# Interface replacements in a minibinder against an XRE-family regulator

The target was an XRE-family transcriptional regulator from Arcanobacterium haemolyticum, possibly represented by a single domain. Its site lay mostly along a helical stretch near the N-terminus, which a 75-residue minibinder met chiefly with its first strand and first helix. All structures and changes in binding were computational predictions, and none was measured in the laboratory.

Target sequence: MESISEKELIQRATMQAHEDRALIAQLRSIRTSKEQSEGLTQKVVAERMGTDQSNVSRLENGQSNITMRTLREYLLSIGAGIRYTVVDYGRKIELPAQDASRKAYRAHDNSSYFKVR

Starting binder: MARRRRGGDILRFTQVLTLQAASEAEVRELGRNTIRYLEEDPDLTIRRVEVRPVDDDGRRMFEYNIFVRVEADLD

This is the structural model for those sequences.
């Protein structure tokens, strides 16, 4: 079994960071699609979650490092669910994953990825 | 961390975003709304979409798949 290179580890972390952004876009799309018909504003979602509206705003803009509990509470609050697919890349990892993740998410922060009107 | 100004490496890959809803009309509305948000990111290109009926534990659902091409800086 060949070891994964640092470059390949960064690439995989970058792909995951984009999956996270895509998830946020889908979640926000569900909430906003219900805003007119059901009054499902960020304020209503925050009330259902027992948190401040600013926390919902940060979640929807990809500006928070949320827990799985918080994600589940948000999903319930908008009447949605998600299913996971897990990938095993099948390569030995001998480099710190933390460094690759930090590089991937920092690069993501430096790009324009979502603008809400 | 270096930015794209120096012509650094670019990672190119495809994502598939999947939405499901109880009716075709609902899932198409969600898909269009999601695409509007995605199109604001210059690193993304919408390549195609796919809508099909699916079975979810004996319930008819409709699946909207968005195939997205991503060009991401690695620096």
């Amino acid at each position: 079994m060949e070891s994964i290179s640092e470059k390949e580890l960064i690439q995989r972390a970058t792909m995951q960071a984009h999956e996270d952004r895509a998830l946020i876009a889908q979640l926000r799309s569900i909430r906003t699609s219900k805003e007119q018909s059901e009054g499902l504003t960020q304020k209503v979602v925050a009330e259902r979650m027992g948190t401040d509206q600013s926390n919902v705003s940060r979640l929807e803009n990809g500006q928070s490092n949320i827990t799985m509990r918080t994600l589940r509470e948000y999903l319930l609050s908008i009447g949605a669910g998600i299913r996971y697919t897990v990938v095993d890349y099948g390569r030995k990892i001998e480099l710190p994953a933390q460094d690759a993740s930090r590089k991937a998410y920092r690069a993501h922060d430096n790009s324009s990825y979502f603008k809400v009107r | 961390m270096a930015r794209r100004r120096r012509g650094g490496d670019i990672l190119r890959f495809t994502q598939v975003l999947t939405l499901q809803a109880a009716s075709e009309a609902e899932v198409r509305e969600l898909g269009r709304n999601t695409i509007r948000y995605l199109e604001e990111d210059p690193d993304l290109t919408i390549r195609r979409v796919e809508v099909r009926p699916v079975d979810d534990d004996g319930r008819r659902m409709f699946e909207y798949n968005i195939f997205v091409r991503v060009e991401a800086d690695l620096d």

At the start, binder strand 1 ran along the target from Gln11 to Gln26, while binder helix 1 gathered around target Ser29. Binder Asp9, Asp41 and Asp56 formed salt bridges with target Lys7, Arg21 and Arg83, respectively. Each step was made on the working design, the best at that point, and compared with it. Replacements were carried forward only where stated.

## 1. F13Y+D56S+L74N

Modelling F13Y+D56S+L74N suggested poorer binding. Binder residue 13 kept its packing against target Met15 but left His18. Binder Ser56 offered target Arg83 a hydrogen bond in place of a salt bridge, a role that neighbouring Asp57 took over as the pose shifted. In a binder loop, Asn74 still touched target Gln11 but lost Thr14. Exchanging leucine for a polar amide may have cost nonpolar packing, although no replacement was isolated.

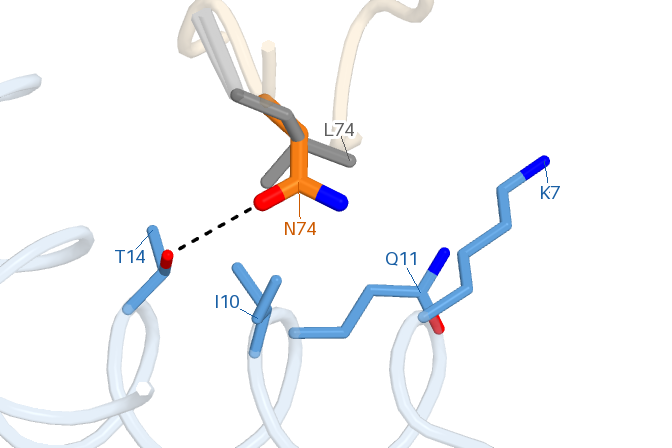
L74N, with the old side chain in gray, the new one in orange, and target Lys7, Ile10, Gln11 and Thr14 in blue. Each close-up shows one of several predicted models, with close polar atoms joined by dashes; only those that persist from model to model count as bonds in the text.

## 2. L30I

Set against the working design, the L30I variant was predicted to bind better. In binder helix 1, leucine had packed against target Ile30 and made a backbone hydrogen bond to Ser29, whereas isoleucine packed against both. The pose shifted, bringing binder Glu29 against target Ser33, while other contacts lapsed, including that of binder Leu11 with target Met15. Branching closer to the backbone may have fitted this surface better. L30I was carried forward.

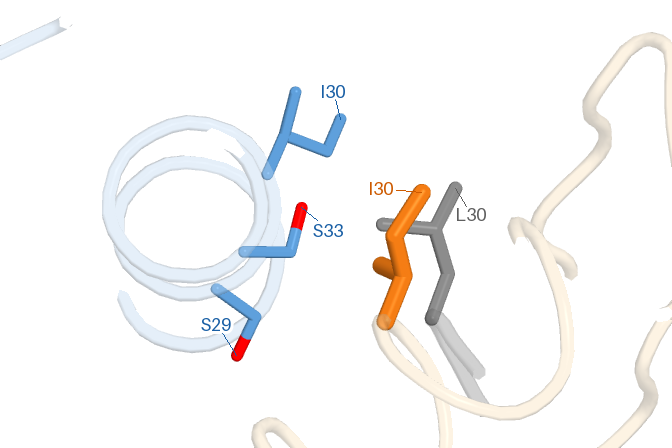
L30I beside target Ser29, Ile30 and Ser33.

## 3. V70I

V70I was evaluated for its effect on binding, and the prediction was neutral. Valine and isoleucine at this position in binder strand 3 both rested against target His18. Despite some rearranged contacts elsewhere, the extra carbon apparently added nothing useful.

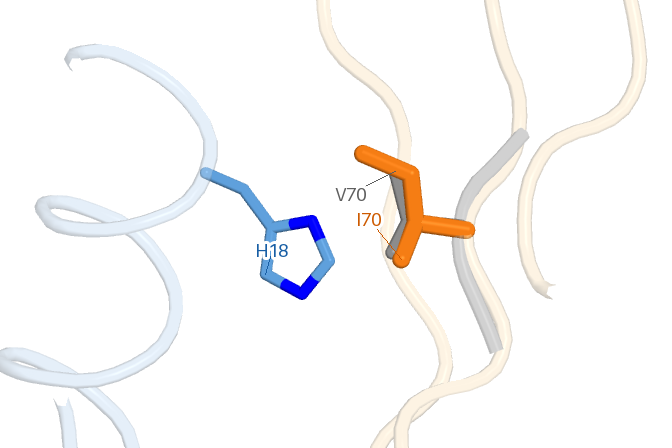
V70I beside target His18.

## 4. Q15E+L19A+Y37M

Grafting Q15E+L19A+Y37M onto the working design greatly loosened its predicted grip. Binder Gln15 had packed against target His18 and hydrogen-bonded to its backbone, and binder Leu19 had rested on target Gln26. Binder Tyr37 had covered target Arg28 and Ser29 while bonding to Thr32.

The variant could not be placed reliably, so its contacts were unknown. Glutamate lacks glutamine's hydrogen-bond donor, alanine lacks leucine's reach, and methionine has no ring. Any of these losses could have contributed.

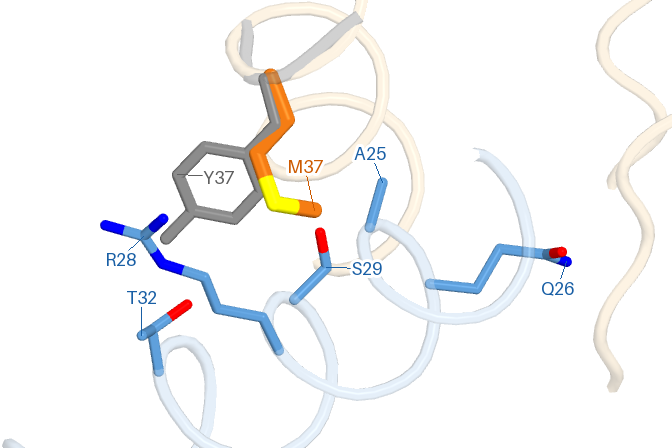
Y37M, with the variant laid onto the earlier design's pose, near target Ala25, Gln26, Arg28, Ser29 and Thr32.

## 5. D57Q

There was reason to expect that D57Q made binding neither stronger nor weaker. Neither side chain at this binder loop position kept a consistent contact with the target, which probably explained why removing the charge mattered so little.

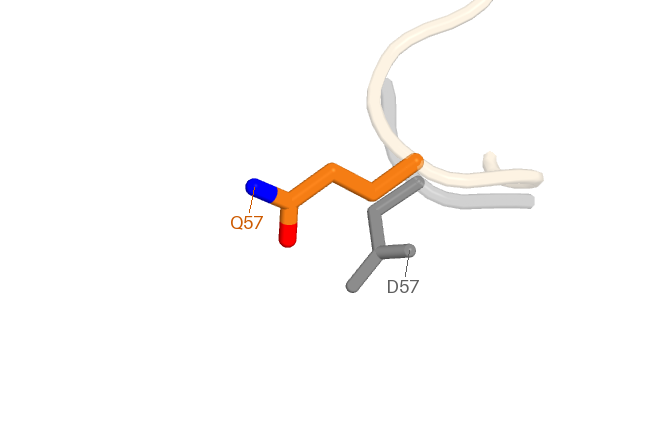
D57Q, with no target residue close enough to be drawn.

## 6. Q20I

The computed effect of Q20I on binding was neutral. Both glutamine and isoleucine at this position in binder strand 1 only grazed target Arg83, so the added hydrophobicity seemingly found no surface to work against.

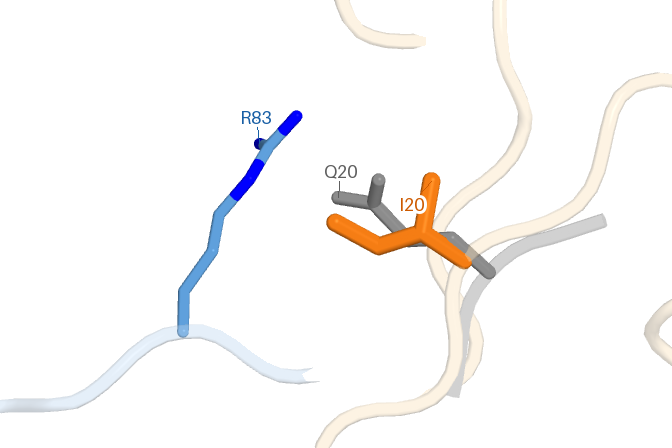
Q20I near target Arg83.

## 7. L19I+D56F+L74K

Modelling L19I+D56F+L74K suggested poorer binding, with a shifted pose. Binder Ile19 preserved the packing against target Gln26. Binder Phe56 lay against target Arg83 but could not form the salt bridge, and binder Lys74 gave up target Thr14 and merely brushed Gln11. As in step 1, a decline accompanied the joint removal of Asp56 and Leu74, implicating one or both without separating them.

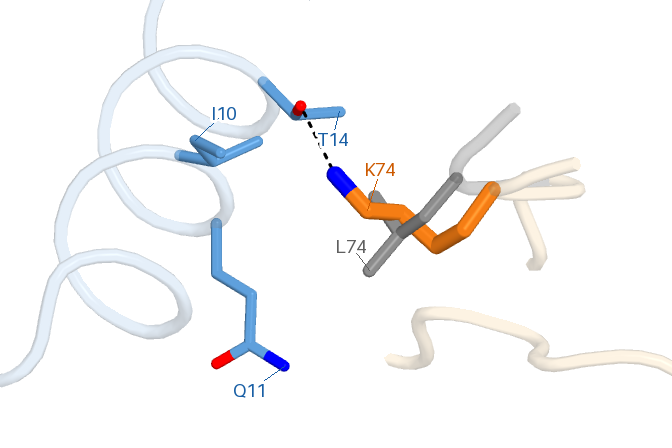
L74K near target Ile10, Gln11 and Thr14.

## 8. L17I+E29D+Y37F

The L17I+E29D+Y37F variant was indistinguishable from the working design in predicted binding. Binder Ile17 retained target Ala22 and Gln26, while the shorter binder Asp29 scarcely reached target Ser33. Binder Phe37 lost the hydrogen bond to target Thr32 but packed against Ala25 as well as Arg28 and Ser29. The ring therefore seemed more important than the hydroxyl, though gains and losses may have cancelled.

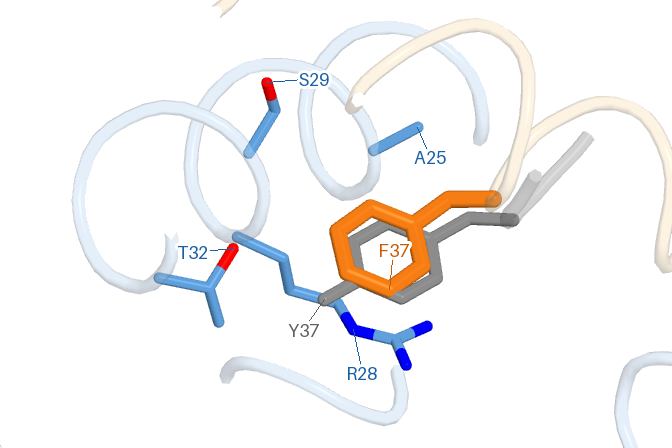
Y37F beside target Ala25, Arg28, Ser29 and Thr32.

## 9. Q15H+E26K+L38F

Q15H+E26K+L38F was evaluated, and the prediction for binding was strongly unfavorable. No dependable pose emerged. Beforehand, binder Gln15 had bonded to the backbone of target His18, while Glu26 and Leu38 in binder helix 1 had lightly touched target Lys34 and Ala25, respectively. A lost hydrogen bond, repulsion between lysines and crowding by phenylalanine were all plausible, but none could be confirmed.

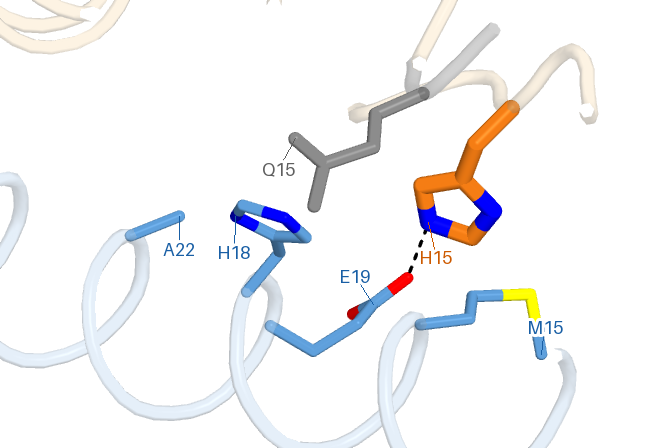
Q15H with target Met15, His18, Glu19 and Ala22.

## 10. T34V

Introducing T34V loosened the working design's modelled grip. Valine, nearly the same shape as threonine, kept this position in binder helix 1 against target Gln26 and preserved the backbone hydrogen bond to Ser29. The side-chain hydrogen bond to Ser29, however, gave way to simple packing. Because the replacement stood alone, it pointed to the threonine hydroxyl as a useful partner for the target serine.

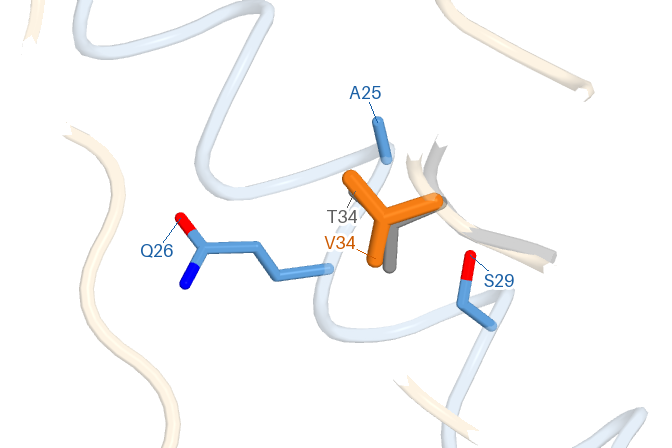
T34V beside target Ala25, Gln26 and Ser29.

## 11. F13T+Q20Y+N33H

F13T+Q20Y+N33H was expected to make binding much weaker. Binder Thr13 kept target Met15 but lost His18, and binder Tyr20 found no lasting partner. Binder His33 extended from target Ser29 to Thr32 and Ser33, adding hydrogen bonds. Elsewhere, binder Leu11 traded target Gln11 for Met15, and binder Leu17 left target Gln26. Losing the aromatic ring at position 13 may have hurt, but the contacts did not explain so large a decline.

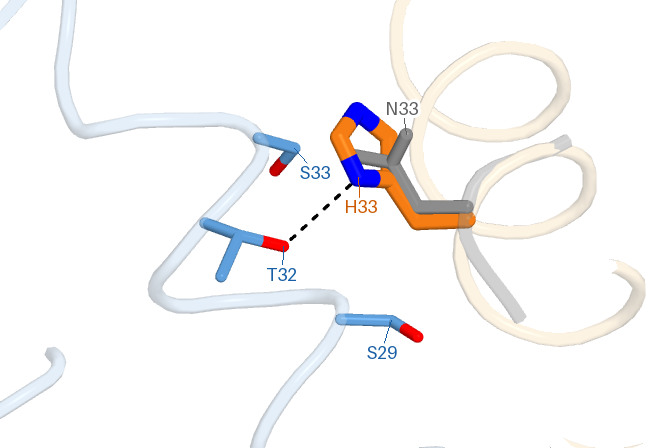
N33H beside target Ser29, Thr32 and Ser33.

## 12. Q15H+T34N+D56A

The computed effect of Q15H+T34N+D56A was a reduction in binding. Binder His15 lost the hydrogen bond and packing with target His18, only skimming Glu19 and Ala22. Binder Asn34 packed against target Gln26 and Ser29 without hydrogen bonding, and binder Ala56 let go of target Arg83. Each replacement removed a polar interaction, so the cost may have been shared.

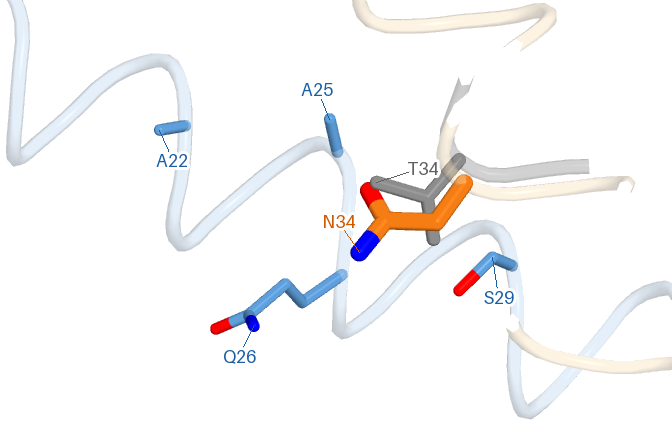
T34N near target Ala22, Ala25, Gln26 and Ser29.

## 13. F13Y+L17V+V68A

Modelling F13Y+L17V+V68A suggested better binding. Binder Tyr13 kept target Met15 but not His18, and the smaller binder Val17 still reached target Ala22 and Gln26. Position 68 in binder strand 3 had no regular target contact before or after. Meanwhile, binder Leu38 settled against target Ala22 and Ala25, and binder Gln15 regained target Glu19.

Trimming side chains may have let the binder sit closer, but no single replacement could be credited, and F13Y had also been part of the poorer variant in step 1. All three were carried forward.

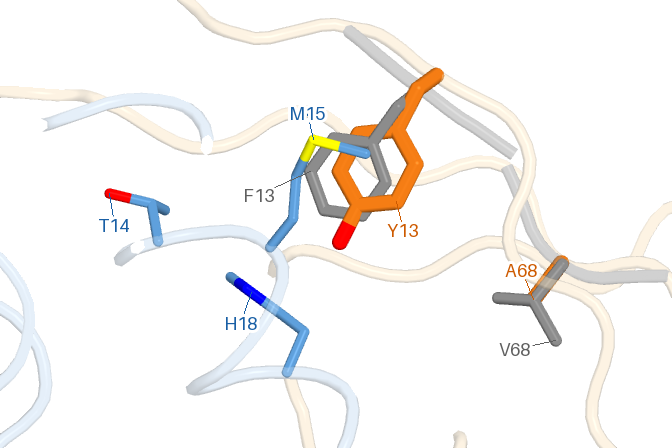
F13Y and V68A with target Thr14, Met15 and His18.

## 14. V70I

Set against the updated working design, the V70I variant was indistinguishable in predicted binding. Binder residue 70 stayed against target His18, while binder Gln15 lost its contact with target Glu19. As in step 3, valine appeared sufficient.

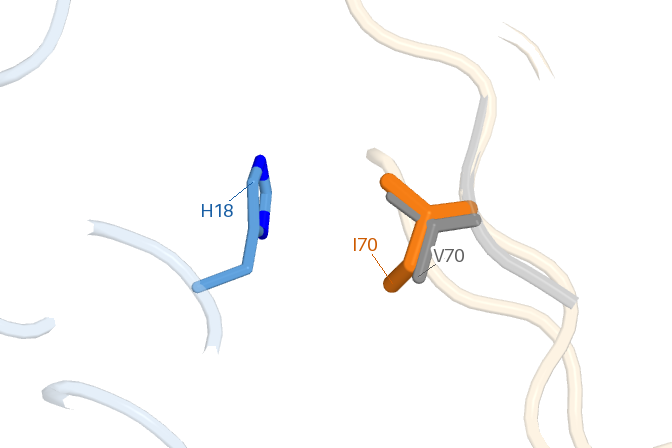
V70I next to target His18.

## 15. L11S

L11S was evaluated for its effect on binding, and the prediction was unfavorable. Leucine in binder strand 1 had spanned target Gln11 and Thr14, whereas serine reached only Gln11. The small polar side chain probably sacrificed useful nonpolar contact, which a new backbone hydrogen bond between binder Asn33 and target Ser29 did not offset.

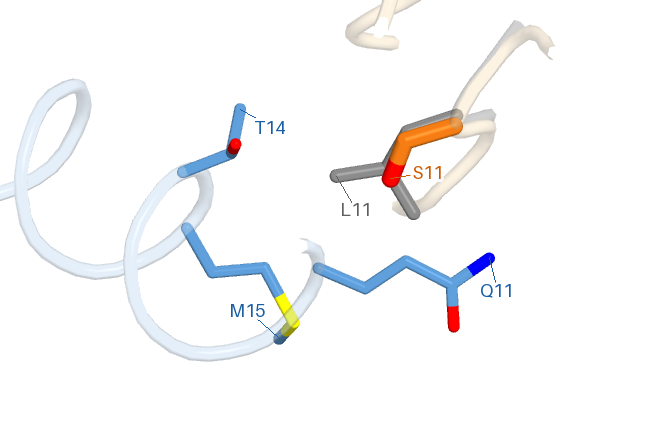
L11S near target Gln11, Thr14 and Met15.

## 16. D57Q

Grafting D57Q onto the working design left its predicted grip unchanged. As in step 5, this binder loop residue made no persistent contact with the target in either form.

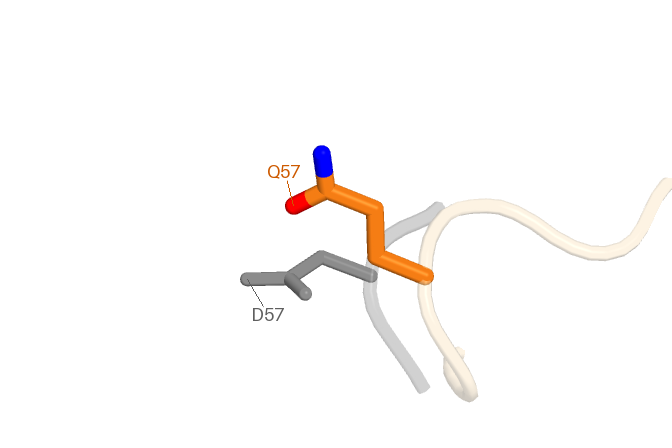
D57Q in the binder, with no target residue near enough to show.

## 17. D43V

There was reason to expect that D43V made binding neither stronger nor weaker. Asp43, in a binder loop, had hydrogen-bonded to target His18, which valine only brushed. The pose shifted, and binder Tyr13 gained a hydrogen bond to target Glu19 while some strand 1 packing lapsed. That bond may have compensated, but the contacts did not fully explain the tolerance.

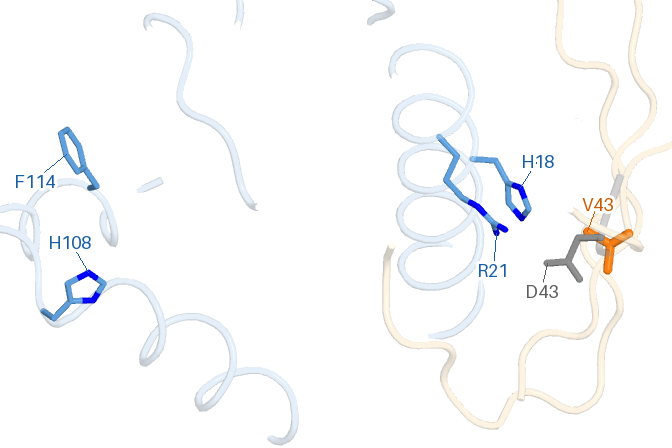
D43V near target His18, Arg21, His108 and Phe114.

## The final design and what the target favored

The best design carried L30I from step 2 and F13Y+L17V+V68A from step 13. It was predicted to bind better than the starting design, with a confidently modelled interface.

Final binder: MARRRRGGDILRYTQVVTLQAASEAEVREIGRNTIRYLEEDPDLTIRRVEVRPVDDDGRRMFEYNIFARVEADLD

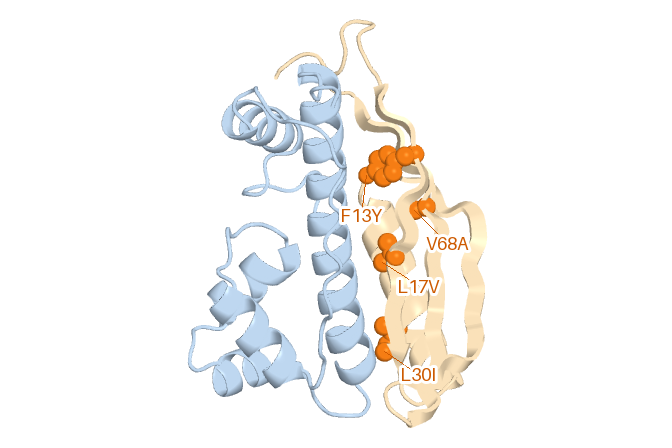
The final complex, with the target in pale blue, the binder in pale orange, and side chains that differ from the start as orange spheres.

The clearest preferences came from single replacements. The predictions favored isoleucine over leucine at binder position 30, against target Ser29 and Ile30. They also favored threonine at 34, whose hydroxyl bonded to target Ser29, and leucine at 11, long enough to reach target Thr14.

Combined replacements gave more tentative support to binder Gln15 against target His18, and to aromatic rings at binder positions 13 and 37, facing target Met15 and the Arg28–Ser29 patch, respectively. The same held for compact aliphatic side chains at binder 17 and 38 around target Ala22, an acid at binder 56 for target Arg83, and leucine at binder 74 for target Thr14. Binder positions 20, 43, 57 and 70 tolerated the replacements tried without benefit.

Overall, the predictions favored modest reshaping of nonpolar side chains around a preserved set of polar interactions. They argued against polar residues at binder positions 11 and 74, and against giving up the hydrogen bonds of Gln15 and Thr34 or the salt bridge of Asp56.